# Fitting a minibinder to PulS

The starting design is a 66-residue minibinder that sets three strands and a helix against PulS, a pullulanase secretion protein from Gammaproteobacteria. All structures here are computed models, and all binding outcomes are predictions drawn from them rather than measurements.

Target: MRNFILFPMMAVVLLSGCQQNRPTTLSPAVSGQAQLEQLASVAAGARYLKNKCNRSDLPADEAINRAAINVGKKRGWANIDANLLSQRSAQLYQQLQQDSTPEATKCSQFNRQLAPFIDSLRDNK

Starting binder: DESRMYEIRLDGYSFLLVARKDGGNVTILFQLPSSDDPDSDESWDSLIEAFEKNKEEIKAKILAAQ

Backbone model:
């Protein structure tokens, strides 16, 4: 008398329907500390351009920091603390001022390297 | 002691760094990656990922540089 080997199949059904592995990460993890360092470096370089390279067209430091955070958010870096970014950016700016590389060289390099970020600042719409 | 600016080129990227050498150690104080191609429209997140993937090789190149 064979009734019904229906039981074995029931457990399998529960697992087979959920094969949706969403790729929730666009890239392998850039650590939160690395994310902070990169965004703070961008903000510090922009601050150097404003203060040392006659880029008076650049906005206030808080707007620069906000733009850096927004770049991070668009890339999935949503956990960047604004206060830590501001503190780290100021520290990095001080290091850039202390660096012995000639100011003209820093200005030339930062104007070139930061052009994409500077363009994003000018989208003040 | 005193930090210096280094430009390190690696596989189509240009890394602008301020670093201090202390014996066999390199401390990166500032990093700003860029594409080596002036016509590149590579996004900022891709440049930052490239820096993190290559960080140890970048330090090695700074050690070898003057």
């Amino acid at each position: 008398m064979r009734n019904f080997i229906l039981f074995p199949m029931m457990a399998v059904v529960l697992l087979s329907g959920c094969q949706q592995n969403r790729p929730t990460t666009l890239s392998p993890a850039v650590s939160g500390q690395a994310q902070l360092e990169q965004l703070a470096s961008v903000a510090a370089g922009a601050r150097y351009l404003k203060n040392k390279c006659n880029r008076s067209d650049l906005p206030a430091d808080e707007a620069i920091n906000r733009a850096a955070i927004n770049v991070g958010k668009k890339r999935g870096w949503a956990n960047i603390d604004a206060n830590l970014l501001s503190q780290r950016s100021a520290q990095l700016y001080q290091q850039l001022q202390q660096d012995s590389t000639p100011e003209a060289t820093k200005c030339s390099q930062f104007n070139r390297q930061l052009a994409p970020f500077i363009d994003s600042l000018r989208d003040n719409k | 002691d005193e930090s210096r600016m280094y430009e390190i080129r690696l596989d189509g990227y240009s890394f602008l760094l301020v670093a201090r050498k202390d014996g066999g150690n390199v401390t990166i104080l500032f990093q700003l990656p860029s594409s080596d191609d002036p016509d590149s429209d590579e996004s900022w997140d891709s440049l930052i990922e490239a820096f993190e993937k290559n960080k140890e090789e970048i330090k090695a190149k700074i050690l070898a540089a003057q």

The binder's third strand places Phe30 and Leu32 against a hydrophobic patch that includes target Val42, Leu92, Leu96, Phe110 and Leu114. Binder Ser3 and Met5 meet the target loop at Asp99 to Thr101, while the binder helix lies by target Gln38, Arg75 and Trp77.

Each step makes swaps in the parent, the best binder so far, and only an improvement is carried forward.

## The sheet and the helix

Step 1. Binder Leu29 rests on target Gln95, while binder Ser14 and Ser43 graze target Gln113 and Arg75, respectively. Is the S14A+L29S+S43N version expected to bind better than the parent?

Result: No, it is predicted to be far poorer, and no reliable pose emerges. Lost Leu29 packing may contribute, but the swaps cannot be separated.

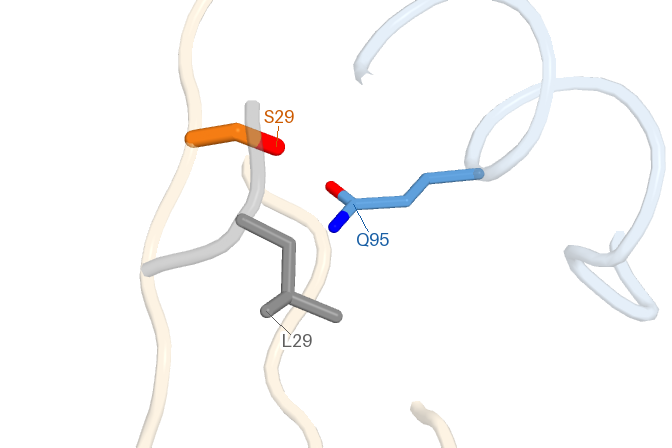
L29S beside target Gln95, overlaid on the parent's pose, with the old side chain gray, the new one orange and the target blue. Each close-up shows one of several predicted models, with close polar atoms joined by dashes; the text goes by what most predictions agree on, which may be fewer bonds.

Step 2. Binder Glu7 brushes target Gln109, and binder Glu49 skims target Ser27 and Pro28. Does E7H+E49H make the modelled binder stickier?

Result: No, it is predicted to be about equally sticky. His49 settles against target Ser27 and Pro28, while His7 finds no lasting partner. The effects may be small or may cancel.

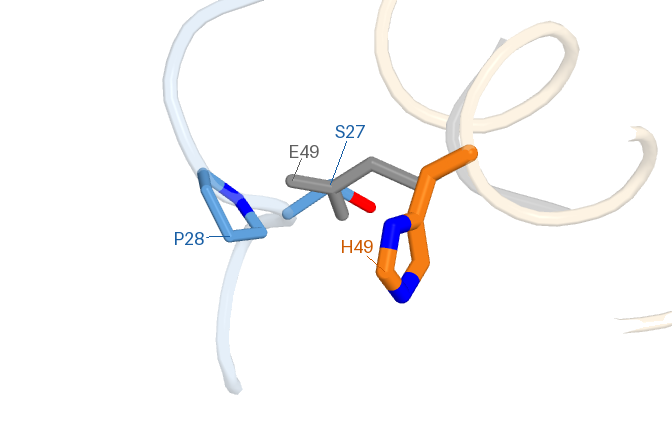
E49H with target Ser27 and Pro28, the parent overlaid on the new pose.

Step 3. L29P alone replaces the third-strand leucine lying against target Gln95. Is this variant predicted to be the better binder?

Result: No, it is predicted to be far worse, with no dependable placement. Proline lacks a backbone amide hydrogen and fits strands poorly, so it probably distorts the segment carrying binder Phe30 and Leu32.

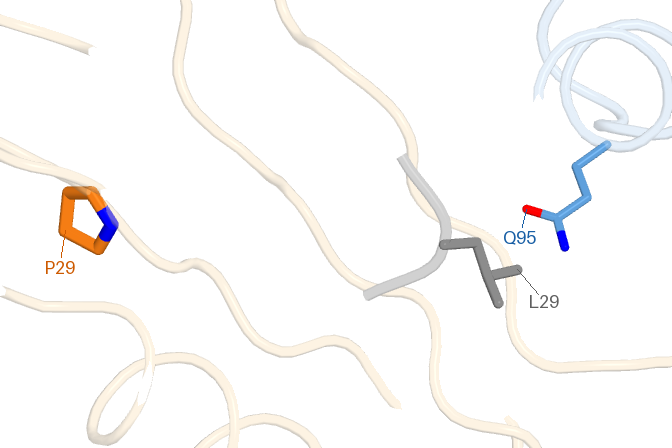
L29P near target Gln95, overlaid on the parent's pose.

Step 4. Ile48, on the binder helix, touches target Gln38 and Trp77. Would I48L be expected to bind less well than the parent?

Result: No, it is predicted to bind about as well. Leucine keeps those partners and reaches target Val30 and Ala34, so extra contact here apparently adds little.

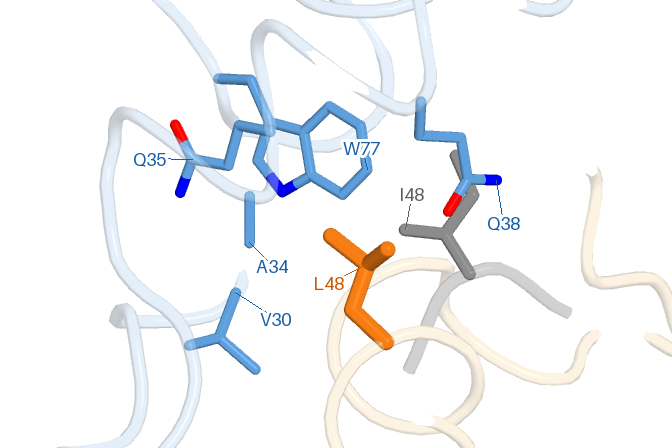
I48L among target Val30, Ala34, Gln38 and Trp77.

## A binder loop and the central patch

Step 5. Binder Glu42 sits in a loop without a steady target partner. Is E42V likely to hurt the modelled interaction?

Result: No, it is predicted to help, and this variant becomes the parent. The valine has no steady partner either, so contacts do not explain the gain.

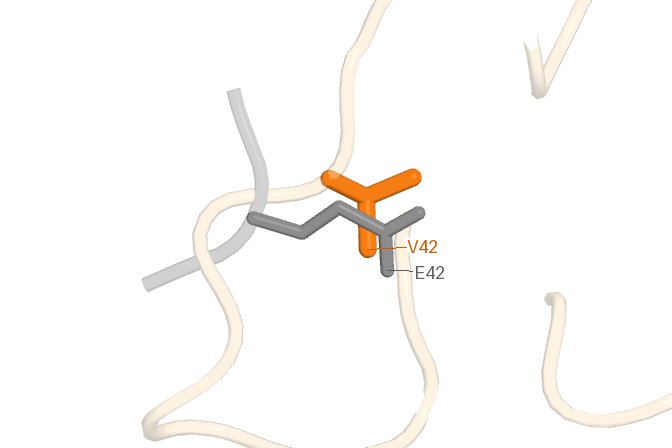
E42V, with no target residue near enough to draw.

Step 6. Binder Arg4 makes a backbone hydrogen bond to target Asp99. Binder Phe30 nestles among target Ser41, Leu92, Leu96 and Phe110, and binder Trp44 covers target Leu39, Val42, Val71 and Arg75. Is R4S+F30L+W44K expected to improve on the parent?

Result: No, it is predicted to be a much poorer binder, and its pose is uncertain. Removing both aromatic rings plausibly strips away hydrophobic packing, though no single swap can be blamed.

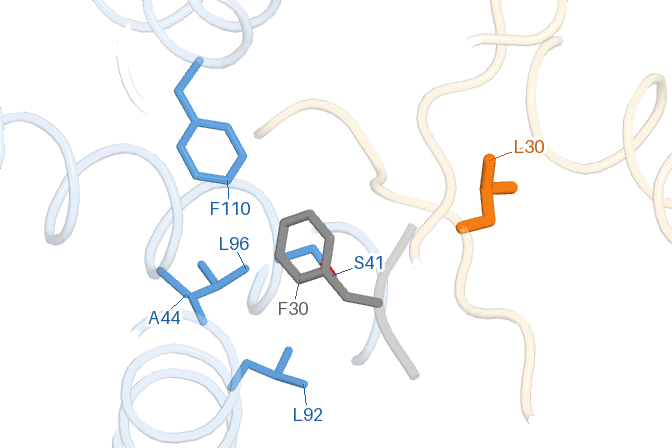
F30L overlaid on the parent's pose, with target Ser41, Leu92, Leu96 and Phe110.

Step 7. Val18, on the binder's second strand, leans on target Asp99. Does V18L make the binder stickier in the model?

Result: No, predicted binding is about the same. Leu18 also reaches target Gln95, but binder Ser3 loses its hydrogen bonds to target Asp99 and Ser100. Gains and losses may balance.

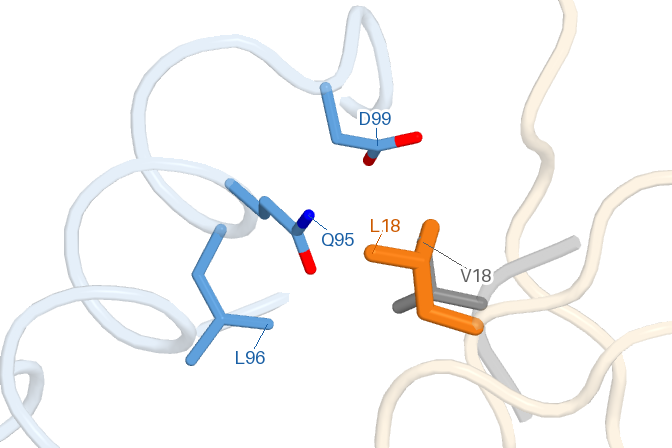
V18L beside target Gln95, Leu96 and Asp99.

## The helix, the amino terminus and the strands

Step 8. In the current parent, binder Asp45 lies against target Trp77. Is D45M predicted to be the better binder?

Result: No, it is predicted to be worse. Methionine touches target Val71, Arg75 and Trp77, but contacts slip elsewhere, including binder Ser3's backbone pairing with target Ser100. A negative charge may suit this site, since Asp45 forms a salt bridge with target Arg75 in the starting design.

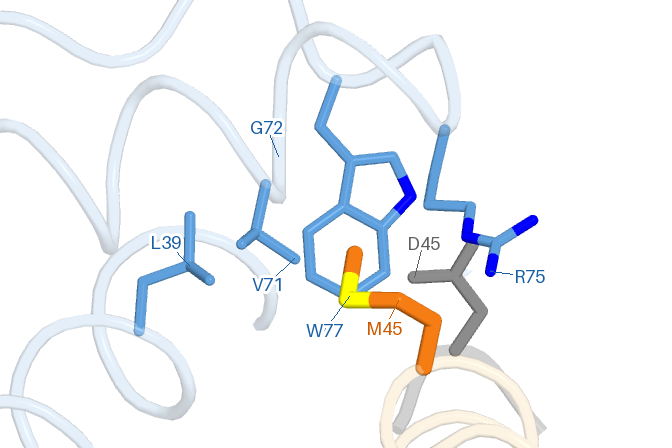
D45M with target Val71, Arg75 and Trp77, the parent overlaid on the new pose.

Step 9. Binder Ser3 hydrogen-bonds to target Asp99 and Ser100. Would S3H be expected to bind less well?

Result: Yes, far less well by prediction, and no trustworthy pose is found. A small hydroxyl probably fits this loop in a way that a bulky ring cannot.

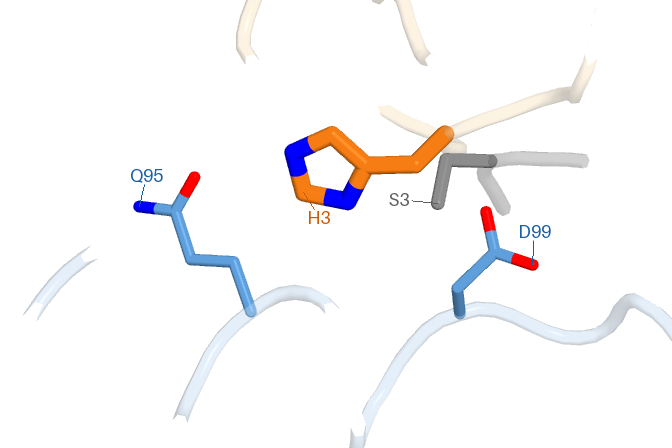
S3H near target Gln95 and Asp99.

Step 10. Binder Asp1 just reaches target Gln98, binder Phe30 occupies the hydrophobic patch, and binder Asp45 meets target Trp77. Is D1H+F30I+D45L likely to hurt the modelled interaction?

Result: Yes, it is predicted to hurt. Ile30 keeps target Ser41, Leu92 and Leu96 but misses Phe110. Leu45 trades target Trp77 for Val30, and His1 has no stable contact. The lost ring or the lost charge at 45 could each matter.

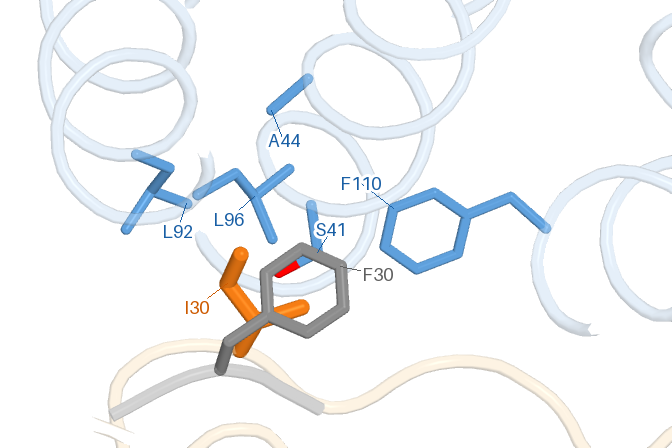
F30I among target Ser41, Leu92, Leu96 and Phe110.

Step 11. Binder Val18 and Leu29 touch target Asp99 and Gln95, respectively. Is the V18L+L29P version expected to bind better than the parent?

Result: No, it is predicted to be poorer and cannot be placed reliably. Given steps 3 and 7, the proline is the likely cause.

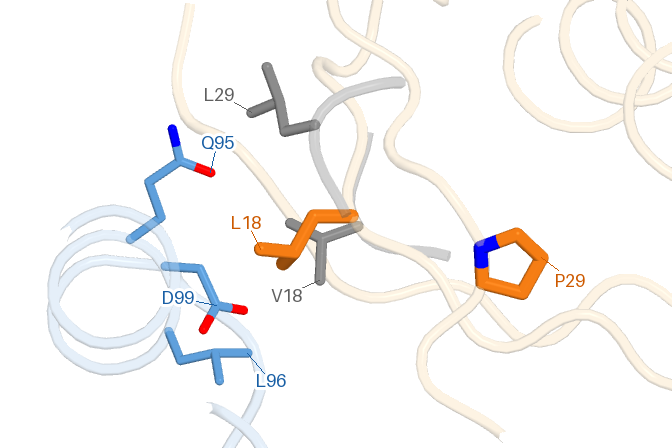
V18L+L29P with target Gln95, Leu96 and Asp99.

Step 12. Binder Pro33 rests on target Gln38, and binder Ile48 on target Val30, Gln38 and Trp77. Binder Phe51 has no regular target contact. Does P33V+I48A+F51Y make the modelled binder stickier?

Result: Yes, it is predicted to be far stickier and becomes the parent. Val33 makes a backbone hydrogen bond to target Gln38, Ala48 fits against target Ala34 and Trp77, and Tyr51 remains unengaged. Freeing a backbone amide and shrinking a helix side chain may allow closer seating, but no swap is tested alone.

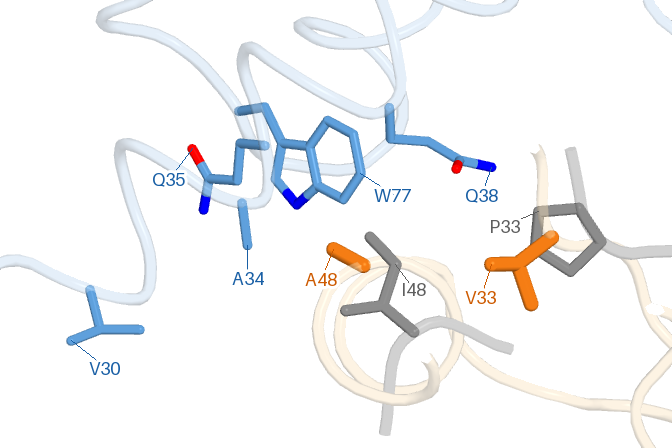
P33V+I48A with target Val30, Ala34, Gln38 and Trp77.

## The sheet's face and edges

Step 13. Binder Glu7 now hydrogen-bonds to target Gln109 and forms a salt bridge with target Arg112. Binder Asp39, in a loop, has no steady partner. Is E7Y+D39N predicted to be the better binder?

Result: No, it is predicted to be comparable. Tyr7 lies along target Arg112 and hydrogen-bonds to it, perhaps making up for the salt bridge. Asn39 stays free of lasting contact.

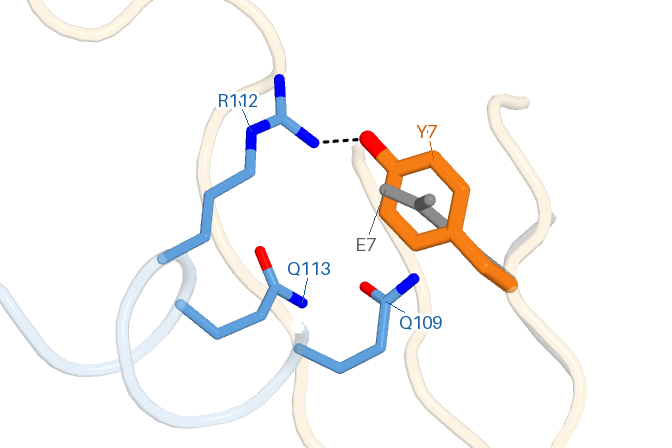
E7Y beside target Gln109, Arg112 and Gln113.

Step 14. Binder Leu32 sits among target Ser41, Val42, Phe110 and Leu114, and binder Ala48 against target Ala34 and Trp77. Would L32V+A48Q be expected to bind less well?

Result: Yes, predicted binding is far weaker. Val32 retains only target Ser41, and Gln48 exchanges target Trp77 for Val30. Valine seems too short for the patch, though the larger, polar glutamine may share the blame.

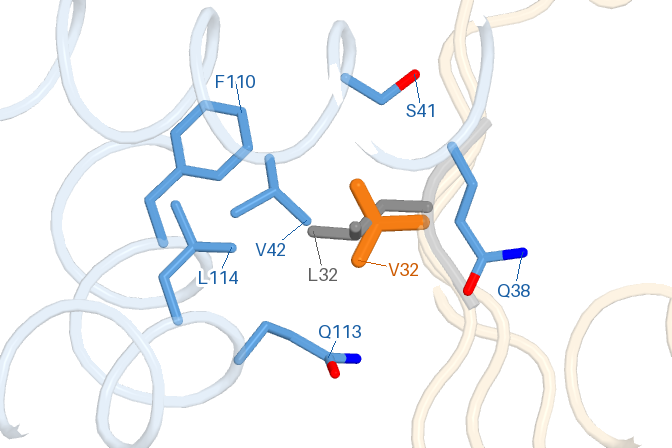
L32V with target Ser41, Val42, Phe110 and Leu114.

Step 15. Binder Phe30 spans target Ser41, Leu92, Leu96 and Phe110, while binder Leu47 grazes target Gln38. Is F30M+L47S likely to hurt the modelled interaction?

Result: Yes, it is predicted to hurt. Met30 misses target Leu92, Ser47 still only brushes target Gln38, and binder Asp45 loses a hydrogen bond to target Trp77. A flexible chain may fill the patch less well than a ring, but L47S could also contribute.

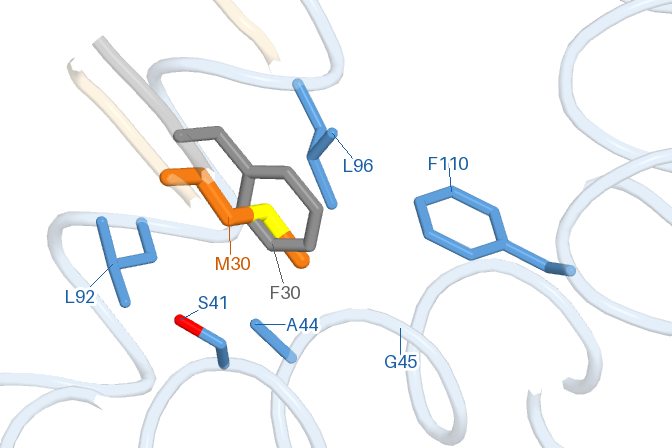
F30M among target Ser41, Leu92, Leu96 and Phe110.

Step 16. Binder Ser3 still hydrogen-bonds to target Asp99 and Ser100. Is S3H expected to give a better binder on this parent?

Result: No, it is predicted to be far poorer. His3 keeps the backbone bonds to target Ser100 but merely rests against Asp99, and binder Arg4 loses its backbone bond to that aspartate. This suggests that hydrogen bonding to target Asp99 matters.

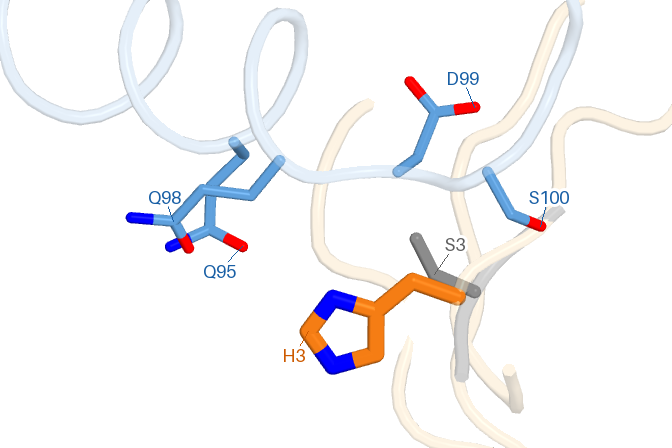
S3H with target Gln95, Gln98, Asp99 and Ser100.

Step 17. Neither binder Gly23, in a loop, nor binder Ser35, on the third strand, touches the target consistently. Does G23N+S35P make the modelled binder stickier?

Result: Yes, it is predicted to be stickier, and both swaps are kept. Pro35 meets target Pro116, binder Trp44 and Leu47 gain target Phe117, and Asn23 remains unengaged. The wider nonpolar contact may explain the gain, although G23N cannot be excluded.

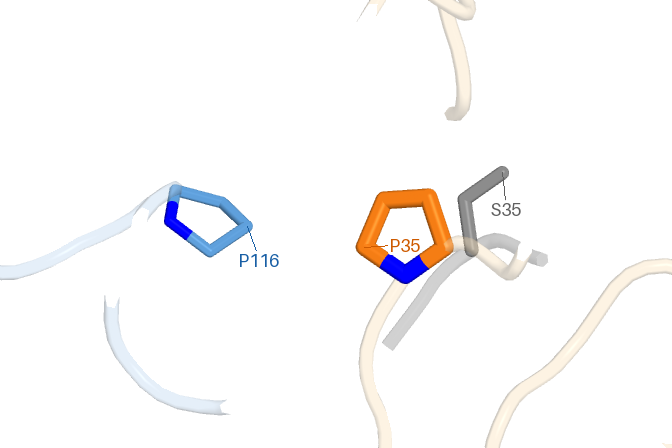
S35P beside target Pro116.

## The whole interface

The best design carries G23N+P33V+S35P+E42V+I48A+F51Y and is predicted to bind far better than the start.

Final binder: DESRMYEIRLDGYSFLLVARKDNGNVTILFQLVSPDDPDSDVSWDSLAEAYEKNKEEIKAKILAAQ

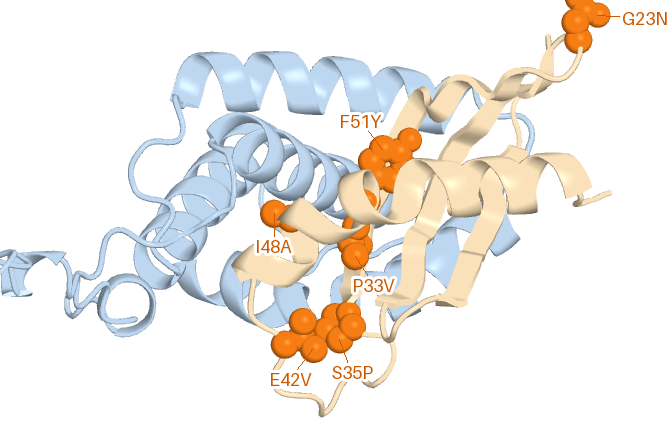
The final complex, with the target pale blue, the binder pale orange and side chains that differ from the start as orange spheres.

The predictions favor an aromatic ring at binder position 30 and leucine at 32, both reaching target Phe110, although these are only tested alongside other swaps. On one flank they favor a small, hydrogen-bonding Ser3 against target Asp99. On the other they favor binder Asp45 near target Arg75 and Trp77, and probably a bulky Trp44.

Binder Val33, Ala48 and Pro35 are favored as parts of combinations, and binder Val42 for reasons the contacts leave open. Position 7 appears tolerant. The predictions argue against histidine at 3, proline at 29, methionine at 45 and, less certainly, smaller side chains in the central hydrophobic patch.